# Designing a nanobody against a Bacteroidota Arm DNA-binding domain-containing protein

Target, an Arm DNA-binding domain-containing protein (possibly a single domain of it): MKTKISVLFYAKKSKAKNNLQVPVYLRITVNGKRSEFSTGKNVDPSKWNSEISRLKGNSEKARTMNKYFDVLLFRILEIERNLIYQENLLMLLT

Starting nanobody, numbered sequentially rather than by an antibody scheme: DVQLQASGGGSVQAGGSLRLSCVASQNISIFLFMGWYRQVPGSQRERVALIIGDSIRLAGSVEGRFTISRDNAKNSIYLQMNNLKPEDSAVYYCRANKRNEYWGQGTQVTVSS

Predicted complex (target, then binder):
């Protein structure tokens, strides 16, 4: 059995705030089943690059925000690694 | 659509070195992350190396022996494998993710004692 996980960050424009900020959501797909979570961060949609799922530019604010998303992604991928490790151990014992 | 081509595998004696390459059909800056995984028969793929932004992570079993790097101009990532051991024998796959997950076709690494 293969565990397949994919991840996407996107600006959820349907939940735009009065100040034109849009929350960034995280979509996780596990074996075809999607779950979505708020990252707790809001961005100016004119500065969001949906092609690369990152804020545009090299400002300190953009770099700090993009680093936050990288850390979240690392955490998710560590969970994936642990699940695969557990699956491999289970396969070995059976 | 995105295609990944993995190469550089082969047979080598323990203590030897190999360099794996993964070339993408698109600019690799579009991916949220890329990495190398390996698989032996009877197990699921195991993560060997990961790149997210400017950060890398290596599996503990290969730390100090393997290096992952990126060349944006060539749309490629590499896995330099030094001091190879028989337990490193596997099919090595590169992985990339942007909205969908993409995998290379794999390249066999065989390390004889």
């Amino acid at each position: 059995m293969k565990t397949k996980i994919s991840v996407l960050f996107y600006a959820k424009k349907s939940k735009a705030k009065n100040n034109l900020q849009v929350p960034v959501y995280l979509r996780i797909t596990v074996n075809g089943k999607r779950s979505e979570f708020s990252t707790g961060k809001n961005v100016d949609p004119s500065k969001w690059n949906s092609e690369i799922s990152r804020l545009k530019g090299n400002s300190e604010k953009a770099r700090t925000m993009n680093k936050y998303f990288d850390v979240l992604l690392f955490r998710i991928l560590e969970i994936e690694r642990n699940l695969i490790y557990q699956e491999n151990l289970l396969m070995l014992l059976t | 659509d995105v295609q990944l081509q993995a190469s550089g595998g082969g047979s080598v004696q323990a203590g030897g070195s190999l360099r794996l390459s993964c070339v993408a059909s698109q600019n690799i800056s579009i991916f949220l992350f890329m990495g190398w995984y390996r698989q032996v028969p009877g197990s699921q793929r195991e993560r060997v190396a990961l790149i997210i932004g400017d950060s890398i992570r290596l599996a503990g079993s290969v730390e100090g022996r393997f290096t992952i790097s990126r060349d944006n101009a060539k749309n490629s990532i590499y896995l330099q494998m030094n001091n190879l051991k028989p337990e490193d024998s596997a099919v090595y796959y590169c992985r990339a993710n942007k909205r969908n997950e993409y995998w290379g076709q794999g390249t066999q690494v065989t390390v004889s004692s």

Every structure and binding effect described here was predicted by computation, not measured.

## 1. I30→S, I52→V, S55→N

The starting nanobody was the first template. Its I30 (CDR1) touched target I52, while its own I52 (CDR2) lay against the target's helical D70, L73 and F74. Binder S55 (CDR2) hydrogen-bonded to target K67 and touched F74.

The mutant was a large predicted loss and could not be docked reliably. Trimming two hydrophobic side chains and changing a hydrogen-bond partner may all have contributed.

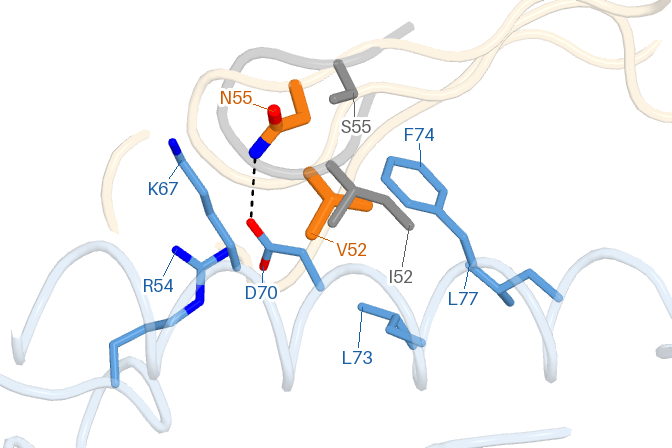
Binder I52→V and S55→N near target K67, D70, L73 and F74, with old side chains gray, new ones orange and target residues blue. Dashes in these pictures mark polar contacts in a single prediction; a bond that most other predictions lack is treated as absent in the text.

## 2. I52→L

Binder I52, resting on target D70, L73 and F74, was exchanged for its isomer. This was predicted to be very harmful, and no dependable binding mode emerged. Leucine is similarly hydrophobic but branches farther from the backbone, so shape probably mattered.

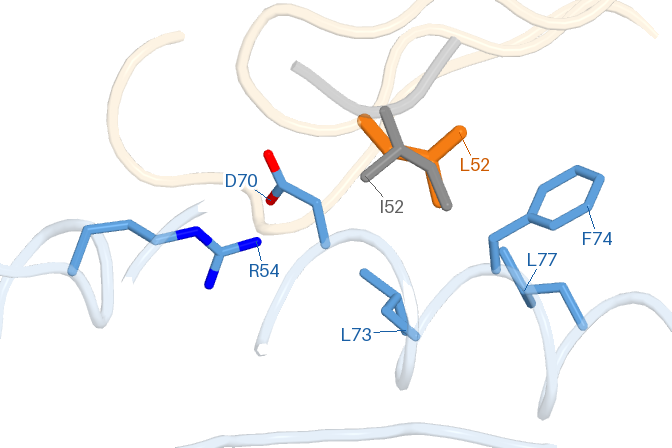
Binder I52→L beside target D70, L73 and F74.

## 3. S29→A, F33→Y, R57→E

In CDR1, S29 grazed target I52 and F33 lay on target L73 and L77. R57 in CDR2 touched target F74.

The combination was computed to be unfavorable. All three positions kept their contacts, but E57 sat near target E78, suggesting charge repulsion. Binder I30 also left target I52, while binder L32 reached target V7 and binder K98 bonded to the backbone of target S50. No single mutation could be blamed.

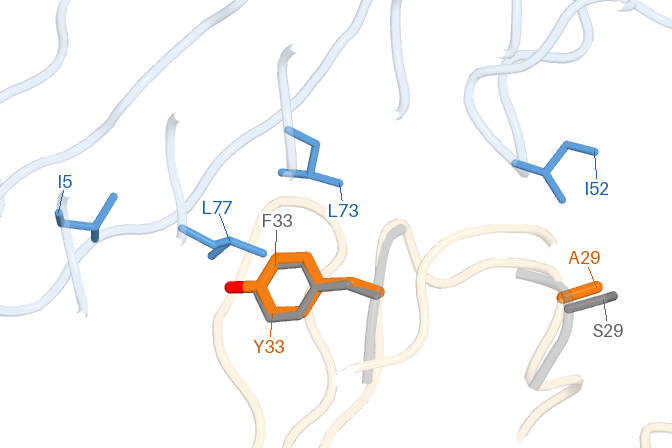
Binder F33→Y and S29→A with target I5, I52, L73 and L77.

## 4. I30→R, L32→I, G53→A

CDR1 residues I30 and L32 touched target I52 and F9, respectively, and G53 in CDR2 skimmed target D70. A large predicted loss followed, with no trustworthy placement. A charge on a hydrophobic contact, altered branching or the loss of glycine's flexibility could each have been responsible.

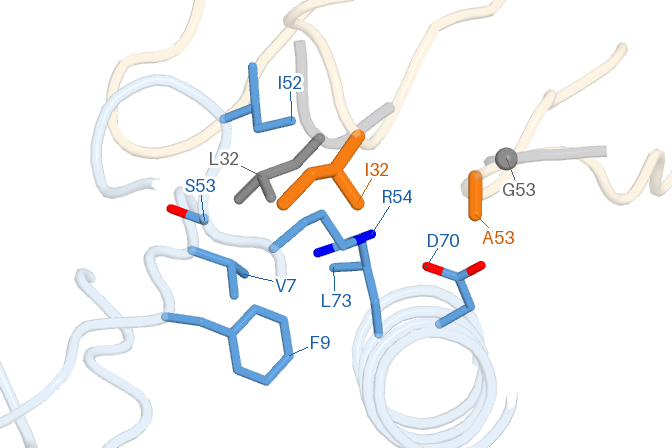
Binder L32→I and G53→A, overlaid on the template's pose, near target V7, F9 and D70.

## 5. L32→T, F33→M, I52→Q

Binder L32 contacted target F9, while binder F33 and I52 together covered target D70, L73, F74 and L77. The mutations were predicted to be strongly harmful, leaving the complex uncertain. Threonine and glutamine plausibly brought too much polarity to largely hydrophobic surfaces.

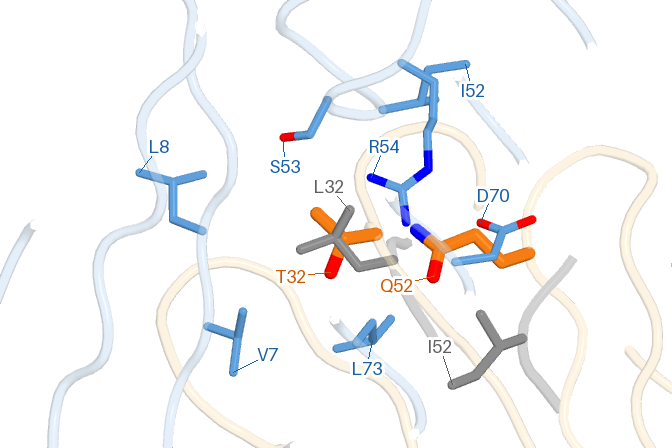
Binder L32→T and I52→Q near target V7, L8, D70 and L73.

## 6. I30→L, I56→T, K98→R

Binder I30 touched target I52, I56 (CDR2) had no consistent partner, and K98 (CDR3) leaned on target E51. The result was a predicted loss.

L30 kept the old contact, and binder R98 and R57 formed salt bridges with target E51 and E78. Binder L32 and E101 gained contacts on the target strand, whereas R99 lost target L8 and framework Q44 lost its bond to target N88. These mixed changes did not readily explain the outcome.

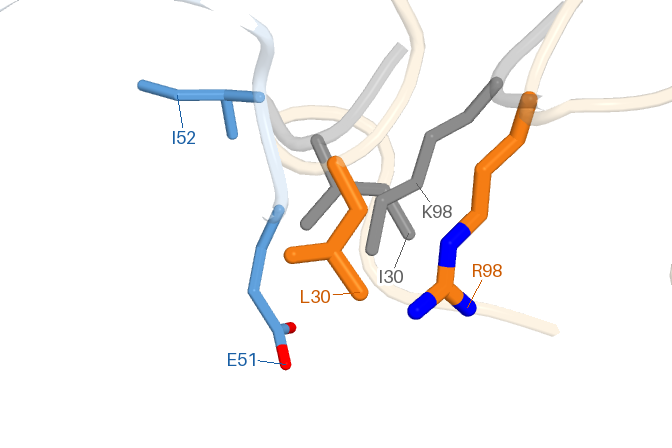
Binder I30→L and K98→R beside target E51 and I52.

## 7. S55→N

Binder S55 hydrogen-bonded to target K67 and touched F74. Asparagine alone was computed to be highly unfavorable, with no reliable docking. The larger amide may have fitted poorly among this template's CDR2 side chains.

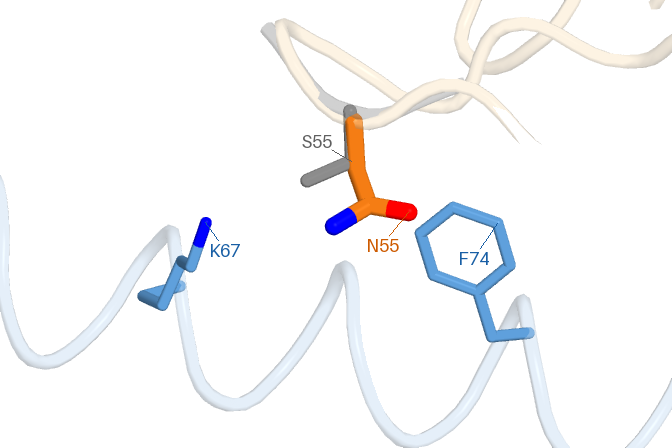
Binder S55→N, overlaid on the template's pose, with target K67 and F74.

## 8. F33→D, N97→D, R99→M

Binder F33 covered target L73 and L77. In CDR3, N97 touched target S6, and R99 lay on target L8 near the like-charged R27.

The predicted loss was large, and the nanobody had no well-defined position. Any relief of repulsion was probably outweighed by placing carboxylates against leucines and a target strand.

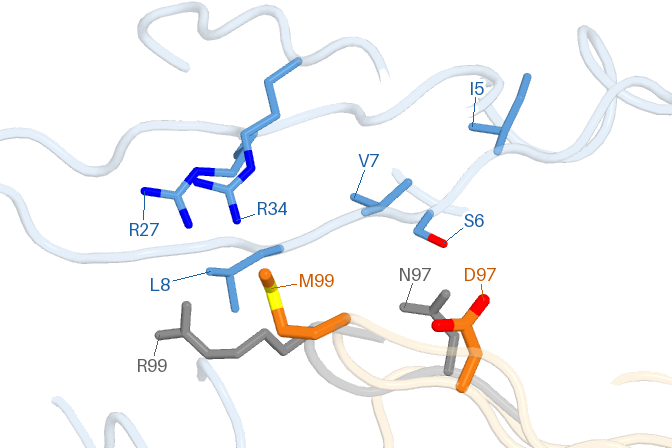
Binder R99→M and N97→D near target S6, L8 and R27.

## 9. L50→F

L50 in CDR2 nestled against target F74 and L77. Phenylalanine was predicted to be very harmful and gave no credible complex. Its rigid ring was probably too bulky for the space against the helix.

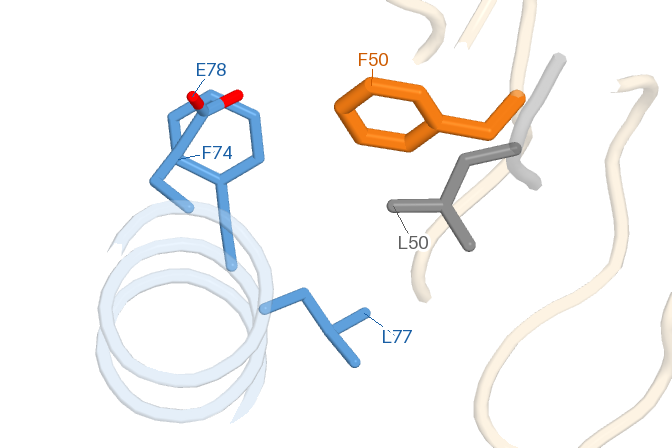
Binder L50→F facing target F74, L77 and E78.

## 10. I52→V

Binder I52, on target D70, L73 and F74, was shortened by one carbon. This was computed to be unfavorable.

Valine kept the same partners, perhaps because it shares isoleucine's β-branching, but may have filled this pose less well. Binder L32 and N97 gained contacts along the target strand, while binder I30 lost target I52 and Q44 lost its bond to target N88.

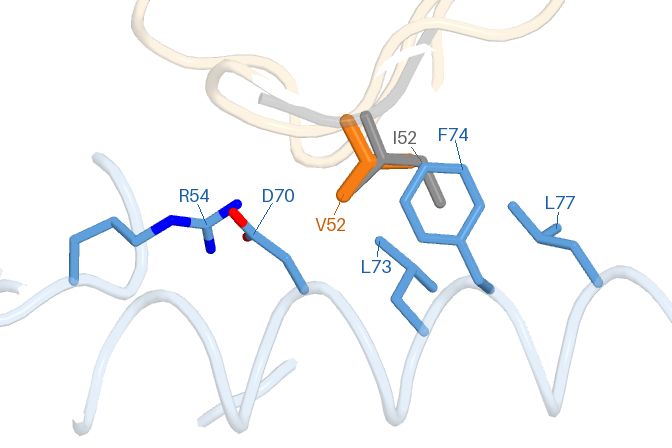
Binder I52→V against target D70, L73 and F74.

## 11. N97→A

Binder N97 rested on S6 in the target strand. Removing its amide brought a large predicted loss, and no dependable pose remained. The amide may have helped seat CDR3 along the strand or maintain the loop's shape.

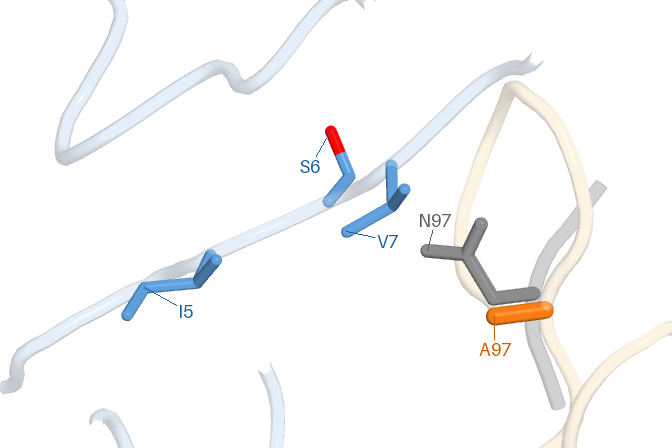
Binder N97→A, overlaid on the template's pose, beside target I5, S6 and V7.

## 12. I52→V, S55→N, R57→S

All three CDR2 residues touched target F74. Binder I52 also met target D70 and L73, and S55 bonded to target K67. Together the mutations were predicted to be helpful, and this mutant replaced the starting design as the template.

The pose shifted. V52 kept its partners, N55 and S57 lay on F74, and S57 hydrogen-bonded to target E78. The K67 bond disappeared, as did links from binder F33, Q44 and R95 to target L73, N88 and E80, respectively. Since I52→V and S55→N were each unfavorable alone, R57→S plausibly allowed a repositioning that suited them, although it was never tested by itself.

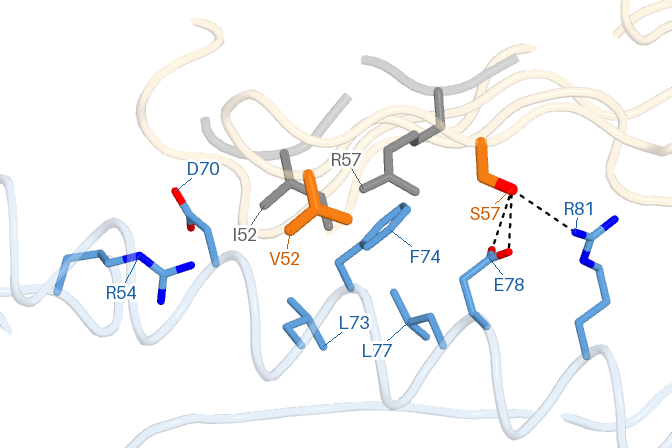
Binder I52→V and R57→S with target D70, L73, F74 and E78.

## 13. R95→Y

In the new template, R95 (CDR3) only brushed target I5. Tyrosine was computed to be strongly unfavorable, leaving the binding mode unresolved. So faint a contact did not explain this, though the ring may have crowded the interface or disturbed CDR3.

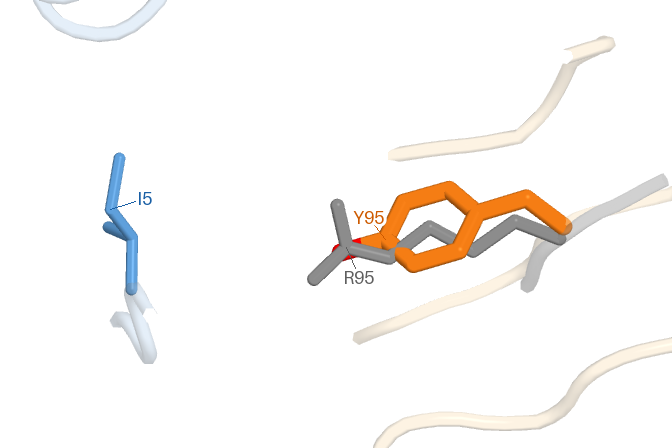
Binder R95→Y, overlaid on the template's pose, next to target I5.

## 14. I30→M, L50→W, K98→P

Binder I30 touched target I52, L50 sat on target F74 and L77, and K98 grazed target V7. The mutant showed a large predicted loss and no settled placement. Tryptophan may have overfilled position 50, as suspected for phenylalanine, and proline could have distorted CDR3, but their effects were not separated.

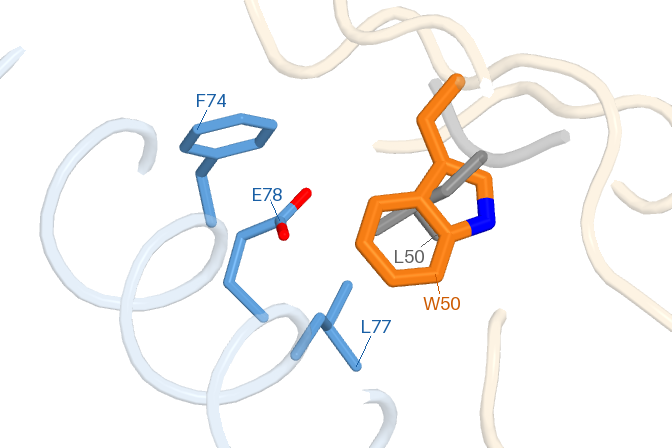
Binder L50→W facing target F74, L77 and E78.

## 15. E101→D

E101 in CDR3 made only glancing contact with target K4 and I5. Shortening it gave a predicted gain, and the mutation joined the template.

D101 hydrogen-bonded to the backbone of target I5. Binder F33 now touched I5 too, R95 bonded to the backbone of target T3, and R99 paired backbone to backbone with target V7. The shorter acid likely let CDR3 settle more closely along the strand.

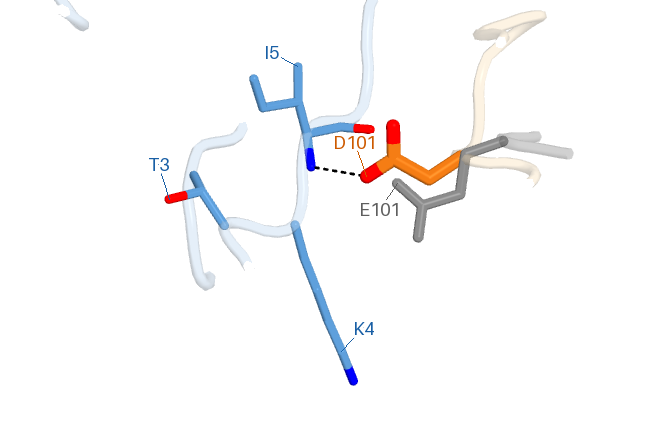
Binder E101→D alongside target T3, K4 and I5.

## 16. N97→D

In the template, binder N97 hydrogen-bonded to the backbone of target I5. Aspartate was predicted to be very harmful, and no reliable complex was found. Like alanine, it lacks asparagine's side-chain hydrogen-bond donor, which probably mattered here.

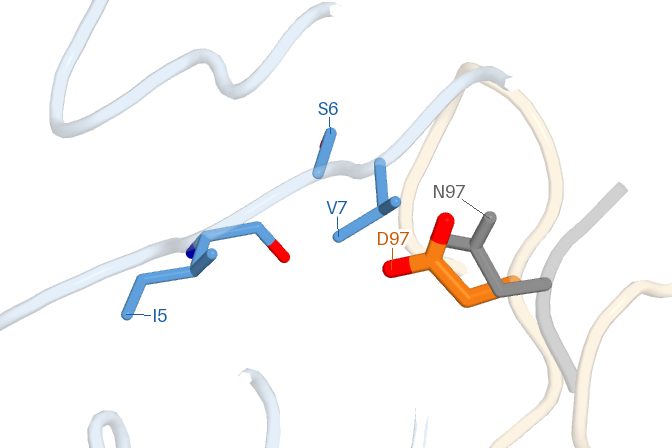
Binder N97→D beside target I5, S6 and V7.

## The final design

Mutant 15, carrying I52→V, S55→N, R57→S and E101→D, was the best overall. It was a large predicted gain over the start, with a confidently modelled interface.

Final sequence: DVQLQASGGGSVQAGGSLRLSCVASQNISIFLFMGWYRQVPGSQRERVALIVGDNISLAGSVEGRFTISRDNAKNSIYLQMNNLKPEDSAVYYCRANKRNDYWGQGTQVTVSS

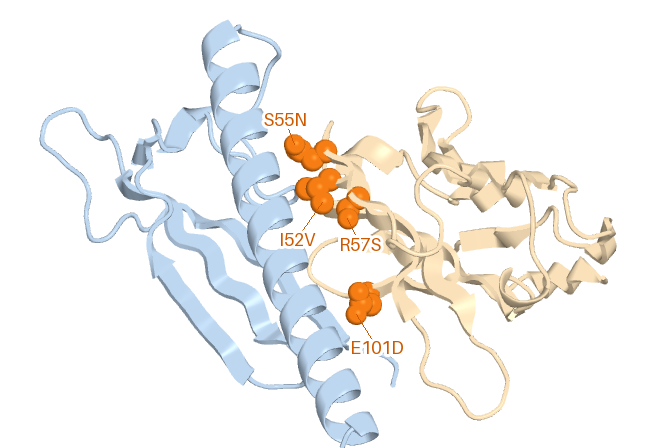
The final complex, with the target pale blue, the binder pale orange and side chains that differ from the start as orange spheres.

## What this target wants

Against the target helix from D70 to R81, the predictions favored compact hydrophobic residues: leucine at binder position 50 and a β-branched side chain at 52, with F33 spanning target L77 and I5. Binder R47 and S57 supplied polar partners for target E78. V52 and N55 were favored only as a set with S57.

Along target T3 to L8, the predictions favored hydrogen bonds from CDR3 to the backbone, made by arginine at 95, an amide at 97, the main chain of R99 and a short acid at 101. Hydrophobic I30 and L32 covered target I52 and V7, though neither was mutated alone.

The predictions argued against aromatics at binder position 50, leucine at 52, tyrosine at 95, and alanine or aspartate at 97. Less directly, combined mutations also counted against polar or charged replacements at 30, 32, 33 and 52, and against an acid at 57 beside target E78.